# Mutations in a nanobody designed against an Erysipelothrix DUF3168 protein

The starting design is a 119-residue nanobody (VHH) modelled against a DUF3168 domain-containing protein from Erysipelothrix. All structures and effects described here come from prediction and may not match real binding.

Target sequence: MIEPLIVEHLSDKLSVFVGLEHPDKKQDSYVVFEKTGSTRSNHLIGSMFAFQSYANSKFEASVLNQKVIDAILSLEHFNRVVSVKLNSDYDFTDTETKRYRYQAVFLIKHY

Starting nanobody: EVQLQESGGGLVQAGGSLRLSCAASGRTSGIFTMGWFRQAPGKEREFVAEILWRSGYTYYADSVKGRFTISRDNAKNTVYLQMNSLKPEDTAVYYCAAILRGPDYGSYWGQGTQVTVSS

Backbone model:
């Protein structure tokens, strides 16, 4: 699974909490992500990931979202990663928690 | 800059074992991942195994899971591939690869070592 590589890469590139689950302690800004689907063909895996950037304002969430996008696009430099494509990104305020949130959806082809 | 040197390849009978080593030398402080790829004649280069340098997390191609083990010695800047229960289809040139961060950012490859498994 590629998630450990992504967690280490984003954690190294970003100054906020990055994980597959929401942080246990309150954070002003953080990133969580989840796999929303995958396909397998030959020796390659196509993985769809949704990255969610949380912050205390819409502007701060959008800035964090852009940093996530830049960091995820840089995954193409890894030997195990074949391609990275931004599918979409948008304001996705979490109405349940009433937290500002942007979402970026990526298709990542990898081994 | 970093240089990667593989060793441990050779000829072995099916069912046998080999251990490959890859030593990184030069400016090694930026190593982020190390791993192994292989290429058989007339085939595309294939991922084999990867280790995340700091955490030690490992990942394997399905074709080698349960037979191959990647490990590292951070003090020696060396990655190992223990190959057990070898099959003729494991015959290939095995390449060590590293991803570096920081001032030596980039993808680095060894020259390869031949592994031949006879039936």
């Amino acid at each position: 699974m590629i998630e450990p590589l992504i967690v280490e890469h984003l954690s190294d590139k970003l100054s906020v909490f990055v994980g597959l689950e929401h942080p246990d302690k309150k954070q002003d800004s953080y990133v969580v992500f989840e796999k929303t689907g995958s396909t397998r063909s030959n020796h390659l895996i196509g993985s769809m990931f949704a990255f969610q950037s949380y912050a205390n304002s819409k502007f701060e969430a959008s800035v964090l979202n852009q940093k996530v996008i830049d960091a995820i696009l840089s995954l193409e430099h890894f030997n195990r990663v074949v391609s990275v494509k931004l599918n979409s990104d948008y304001d996705f305020t979490d109405t349940e928690t009433k937290r500002y949130r942007y979402q970026a959806v990526f298709l990542i082809k990898h081994y | 800059e970093v240089q990667l040197q593989e060793s441990g390849g050779g000829l072995v009978q099916a069912g046998g074992s080999l251990r490959l080593s890859c030593a990184a030398s030069g400016r090694t402080s930026g190593i982020f991942t190390m791993g192994w790829f292989r290429q058989a004649p007339g085939k595309e280069r294939e991922f084999v195994a990867e280790i995340l340098w700091r955490s030690g997390y490992t990942y394997y191609a399905d074709s080698v899971k349960g037979r191959f083990t990647i490990s590292r010695d951070n003090a020696k800047n060396t990655v190992y591939l223990q190959m057990n229960s070898l099959k003729p289809e494991d015959t290939a040139v095995y390449y060590c690869a590293a991803i570096l961060r920081g001032p030596d950012y980039g993808s680095y490859w060894g020259q390869g070592t031949q592994v031949t498994v006879s039936s």

Residues are numbered sequentially along each chain, without an antibody numbering scheme. Nanobody F32 in CDR1 and L52, S55 and Y57 in CDR2 lie along a target helix bearing P4, L5, E8, H9 and D12, which R101 also reaches from CDR3. Other CDR3 residues, I99, Y105 and S107, meet target F78, H77 and N79, respectively. Framework residues F37, F47 and W109, with E50 and Y59 of CDR2, cover the target's loop residues N79, R80 and Y111.

Each mutant is built on and compared with the template, the best design so far. Its mutations are kept only if it improves on that template.

## Y57S and S107Y

This mutant is predicted to bind much more weakly than the starting design. In the template, Y57 rests against target P4 and S107 hydrogen-bonds to target N79. The mutant cannot be placed reliably on the target. Removing a ring in CDR2 or adding one in CDR3 could each be responsible.

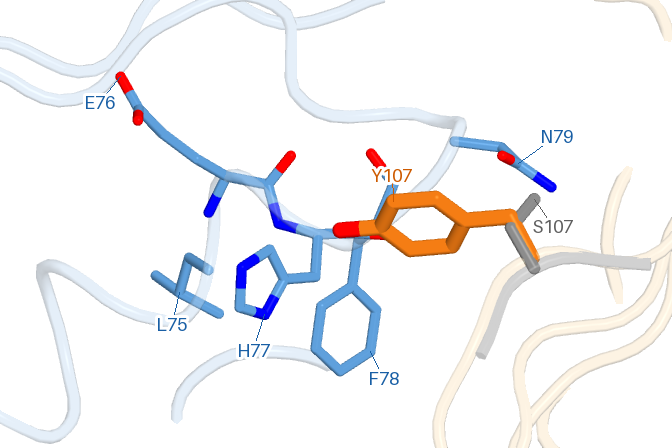
S107Y overlaid on the template's pose, with the old side chain in gray, the new one in orange and target residues L75 to N79 in blue. Only one of the repeated predictions is pictured each time, with dashes for its possible hydrogen bonds; a bond that most other predictions lack is treated as absent in the text.

## T33F and Y105R

Together, T33F and Y105R are predicted to destabilize the complex severely. T33 in CDR1 only grazes target L5 and F78, while Y105 lies against target H77 and hydrogen-bonds to it. No dependable binding mode emerges for the mutant. Phenylalanine may be too large for position 33, but its effect cannot be separated from the arginine's.

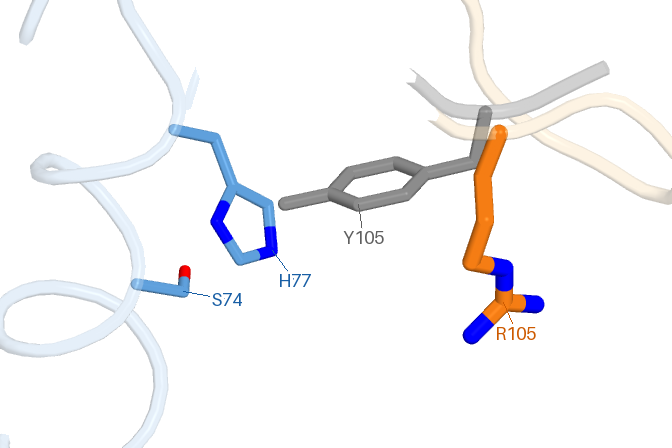
Y105R beside target S74 and H77.

## L52T and Y57R

Much weaker binding is predicted for this pair of CDR2 mutations. In the template, L52 contacts target P4, L5 and E8, and Y57 helps cover P4. The mutant's placement is uncertain. Both replacements are more polar, which plausibly suits this largely nonpolar part of the helix poorly.

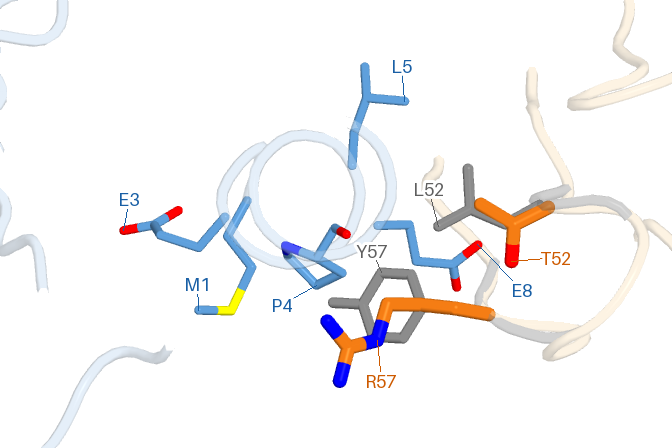
L52T and Y57R overlaid on the template's pose, near target P4, L5 and E8.

## S107I

S107I alone is predicted to destabilize the complex greatly. Isoleucine lacks the hydroxyl with which serine can hydrogen-bond to target N79, and the mutant has no well-defined pose. Both bulky replacements tried here occur in poor mutants, suggesting that the site favors a small, polar residue.

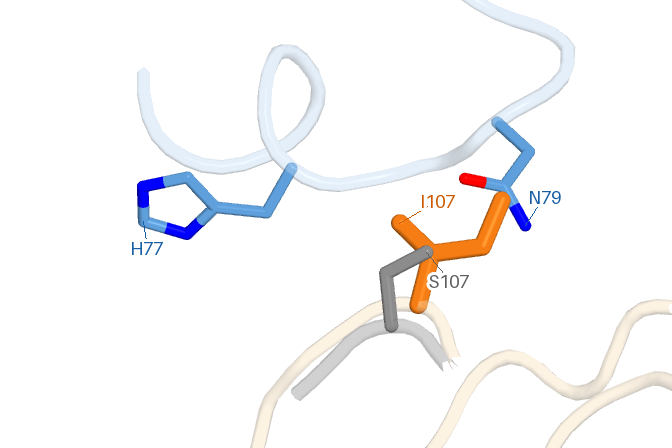
S107I overlaid on the template's pose, next to target H77 and N79.

## S55T and Y59R

The S55T and Y59R mutant is predicted to bind far more weakly. In the template, S55 hydrogen-bonds to target E8, and Y59 spans target M1, R80 and Y111. The new contacts cannot be assigned with confidence. An arginine at 59 might be repelled by target R80, although the added methyl group at 55 could also contribute.

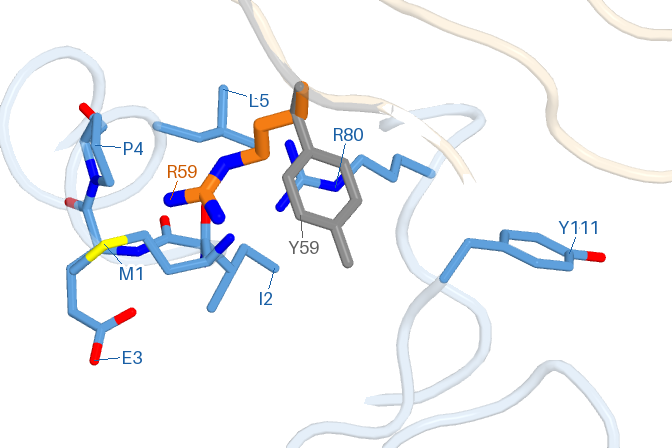
Y59R overlaid on the template's pose, among target residues including M1, R80 and Y111.

## F32M and Y57V

Combining F32M with Y57V is predicted to destabilize the complex strongly. F32 bridges the target's helix residues E8 and H9 and its loop residue F78, while Y57 covers target P4. The mutant lacks a reliable orientation. The loss of flat aromatic surface is a possible cause, at either position or both.

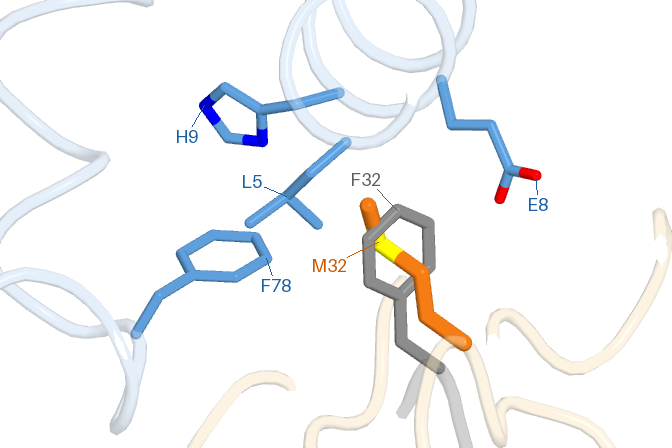
F32M with target L5, E8, H9 and F78.

## Y59K

The Y59K mutant is predicted to bind more weakly. Lysine still lies against target R80 but gives up the tyrosine's contacts with target M1 and Y111. The hydrogen bond from nanobody Y105 to target H77 also disappears. A narrow, positive side chain probably covers this patch less well than a ring does.

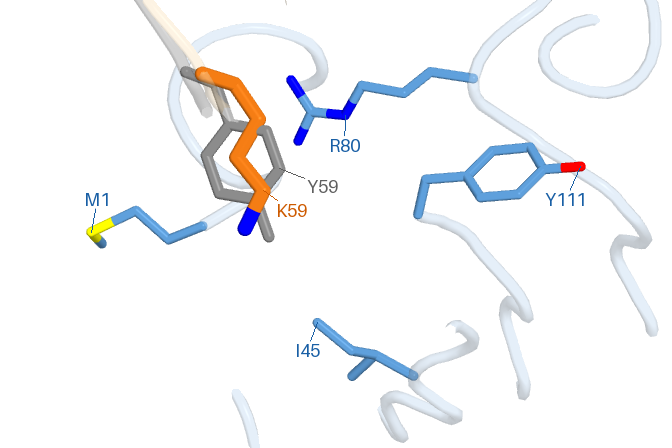
Y59K with target M1, I45, R80 and Y111.

## L52M

L52M is predicted to destabilize the complex. Methionine retains contact with target L5 and E8 but loses P4, and a new contact between nanobody I99 and target N79 does not make up the difference. Since both side chains are hydrophobic, leucine's branched shape appears to matter.

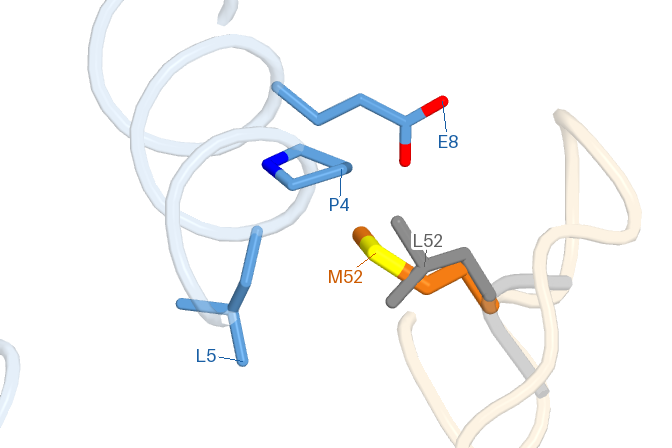
L52M against target P4, L5 and E8.

## L52F

With L52F, the nanobody is predicted to bind much more weakly. Leucine's fit against target P4, L5 and E8 gives way to an uncertain pose. A rigid ring may be too bulky here, which again suggests that hydrophobicity alone is insufficient at this CDR2 position.

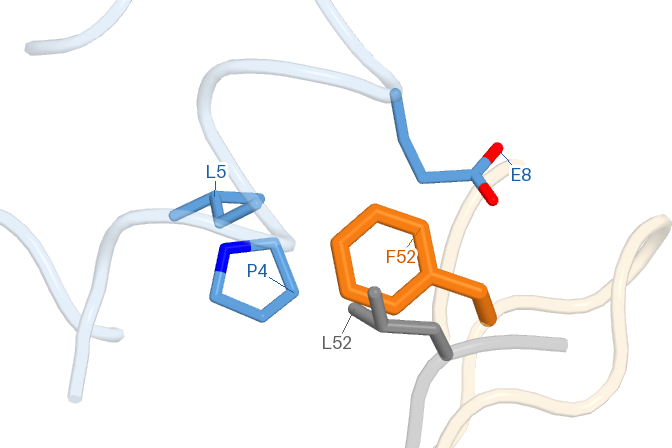
L52F near target P4, L5 and E8.

## A97S and R101Q

These CDR3 mutations leave predicted binding about unchanged and are not kept. Residue 97 makes only marginal contact with target N79 as either alanine or serine. Q101 preserves the hydrogen bond to target H9 but loses the arginine's salt bridge and packing with target D12. That loss may be offset by removing a positive charge near target K13, or by a new contact between nanobody F32 and D12.

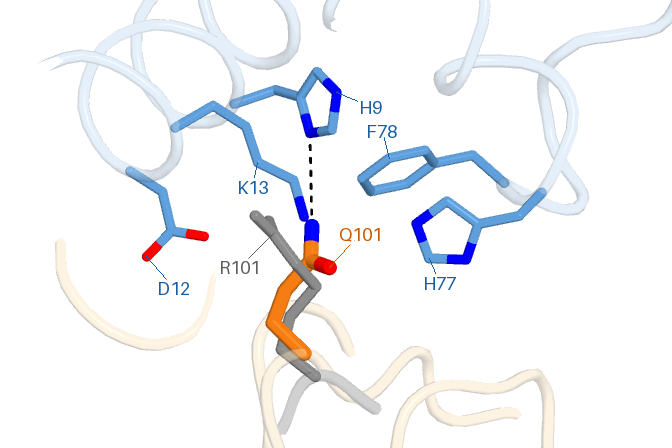
R101Q near target residues including H9, D12 and K13.

## I99V and Y105L

The I99V and Y105L mutant is predicted to bind more tightly and becomes the template. V99 keeps the isoleucine's contact with target F78 and adds N79. L105 stays against target H77 without the tyrosine's hydrogen bond. Elsewhere, nanobody Y59 loses target M1, and S107 loses its hydrogen bond to target N79. Smaller side chains may let CDR3 settle more comfortably, but the contacts do not clearly explain the gain, and neither mutation can be credited alone.

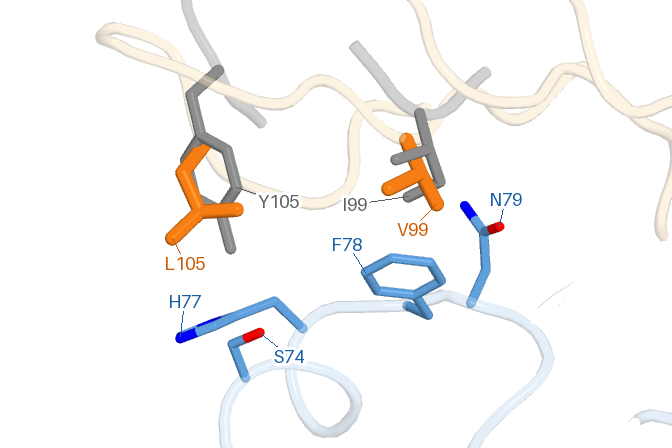
I99V and Y105L with target S74, H77, F78 and N79.

## S55R

Relative to the new template, S55R is predicted to destabilize the complex. Serine's hydrogen bond to target E8 is replaced by simple packing, with no salt bridge despite the opposite charges. Nanobody R101 also loses its packing against target D12. A short hydroxyl-bearing side chain seems better placed to engage E8 than a long, flexible cation.

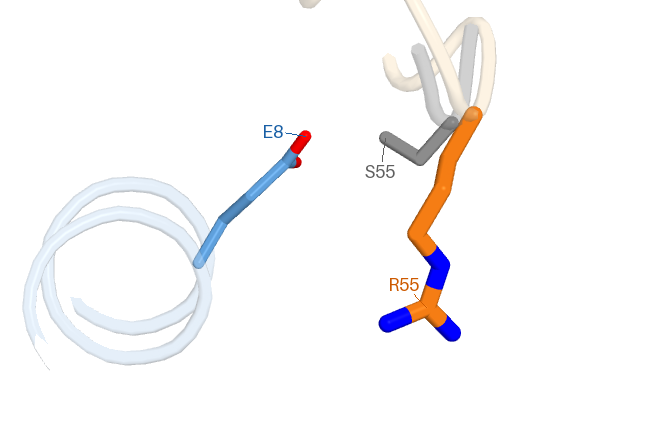
S55R beside target E8.

## L52R

Far weaker binding is predicted for L52R. In this template, leucine sits against target L5 and E8, whereas the mutant cannot be positioned with confidence. Although E8 offers a potential charge partner, burying arginine beside the nonpolar L5 is probably costly, and its shape differs greatly from leucine's.

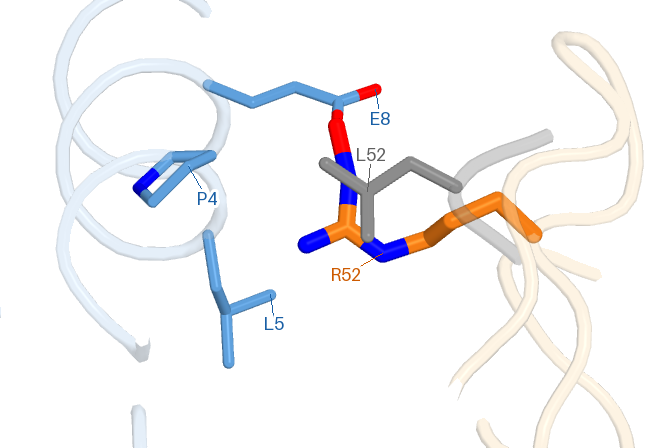
L52R near target P4, L5 and E8.

## V99D

V99D is predicted to stabilize the complex and is carried forward. Aspartate keeps the valine's contacts with target F78 and N79 and adds hydrogen bonds to the backbone and side chain of N79. Nanobody F32 now reaches target L5, while R101 contacts target F78 and hydrogen-bonds to the backbone of target E8. The loop likely offers hydrogen-bond donors that a carboxylate can use and that isoleucine and valine cannot.

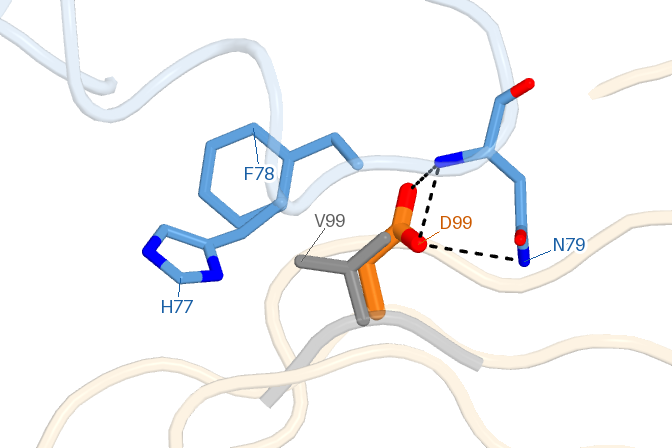
V99D with target H77, F78 and N79.

## F32W and S55K

This mutant is predicted to bind much more weakly. W32 keeps target E8 and F78 and gains D12, but loses the phenylalanine's contacts with L5 and H9. K55 only brushes target E8, where serine makes a hydrogen bond, and nanobody R101 loses its bond to the E8 backbone. Either mutation, or both, could be disturbing the fit along the helix.

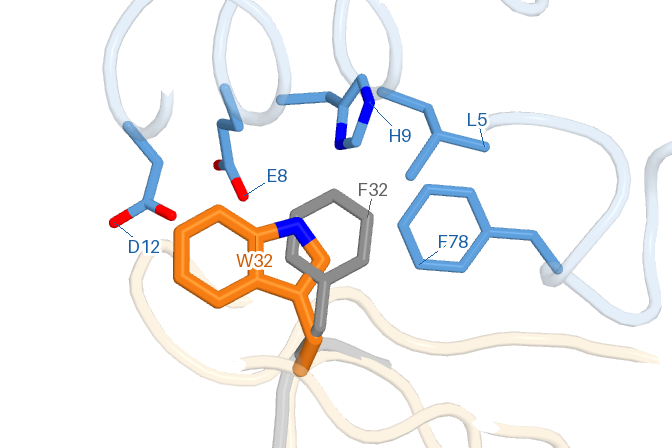
F32W with target L5, E8, H9, D12 and F78.

## G106E

G106E is predicted to leave the stability of the complex essentially unchanged, so the template retains glycine. G106 in CDR3 sits at the fringe of target H77, and glutamate finds no consistent partner. Nanobody L105 gains contacts with target S74 and F78, and S107 hydrogen-bonds to the H77 backbone. Meanwhile, R101 loses its backbone bond to target E8 and its packing with D12 and F78. These shifts may roughly cancel.

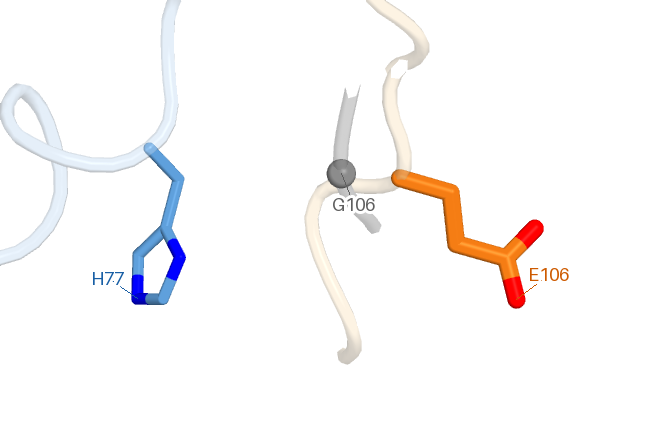
G106E near target H77.

## A97Y

The A97Y mutant is predicted to bind more tightly and becomes the template. At the base of CDR3, alanine scarcely reaches target N79, whereas tyrosine rests against it. Nanobody S107 gains a hydrogen bond to the backbone of target H77, while R101 loses its bond to the backbone of target E8. The ring probably fills space that alanine, like the serine tried earlier, leaves open.

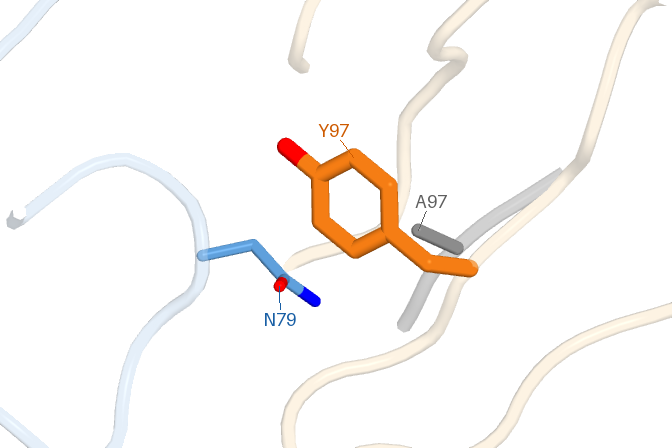
A97Y beside target N79.

## Y59L

Y59L is predicted to destabilize the complex and is not kept. Leucine maintains contact with target R80 but loses Y111, as lysine does at this position. Because an uncharged replacement also fares poorly, the reach and flat surface of tyrosine seem to matter beyond any charge effect.

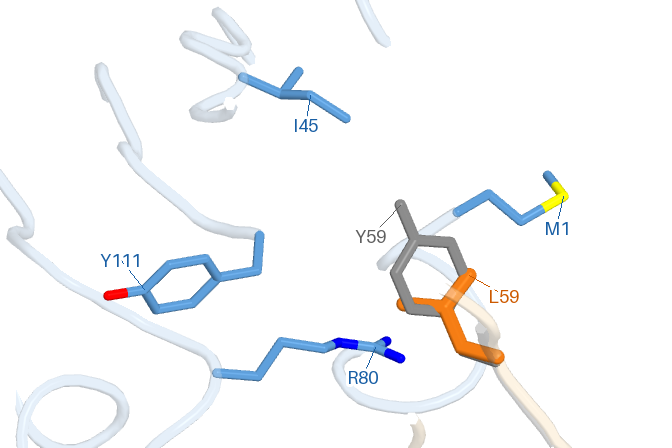
Y59L with target M1, I45, R80 and Y111.

## The final design: A97Y, I99D and Y105L

The best design carries A97Y, I99D (reached through valine) and Y105L, all in CDR3. It has a confidently modelled interface and is predicted to bind much more tightly than the starting design.

Final nanobody: EVQLQESGGGLVQAGGSLRLSCAASGRTSGIFTMGWFRQAPGKEREFVAEILWRSGYTYYADSVKGRFTISRDNAKNTVYLQMNSLKPEDTAVYYCYADLRGPDLGSYWGQGTQVTVSS

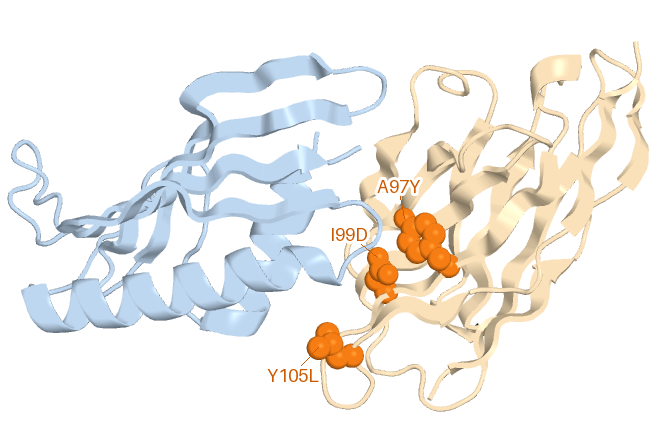
The final complex, with the target in pale blue, the nanobody in pale orange and the side chains of A97Y, I99D and Y105L as orange spheres.

## What the predictions favor against this target

Around target H77, F78 and N79, the predictions favor close packing combined with well-placed polar groups. Nanobody D99 hydrogen-bonds to N79, and the rings of Y97, F37 and W109 surround that residue. A small polar side chain suits position 107. Leucine at 105 is compatible with H77, although its benefit is not isolated.

Along the target helix, leucine is preferred at nanobody position 52 over methionine, phenylalanine or arginine, and serine at 55 provides a hydrogen bond to target E8. F32 and Y57 appear worth keeping, though the evidence comes only from double mutants. At target R80 and Y111, tyrosine is favored at nanobody position 59, alongside F47. Salt bridges from nanobody E50, R54 and D62 to target R80, D12 and R40, respectively, appear in the final model but are untested by mutation. Positions 101 and 106 seem more tolerant of change.

The predictions disfavor added bulk at 52 or 107, loss of the ring at 59, and long positive side chains at 52, 55 or 59, even where an acidic target residue lies close by.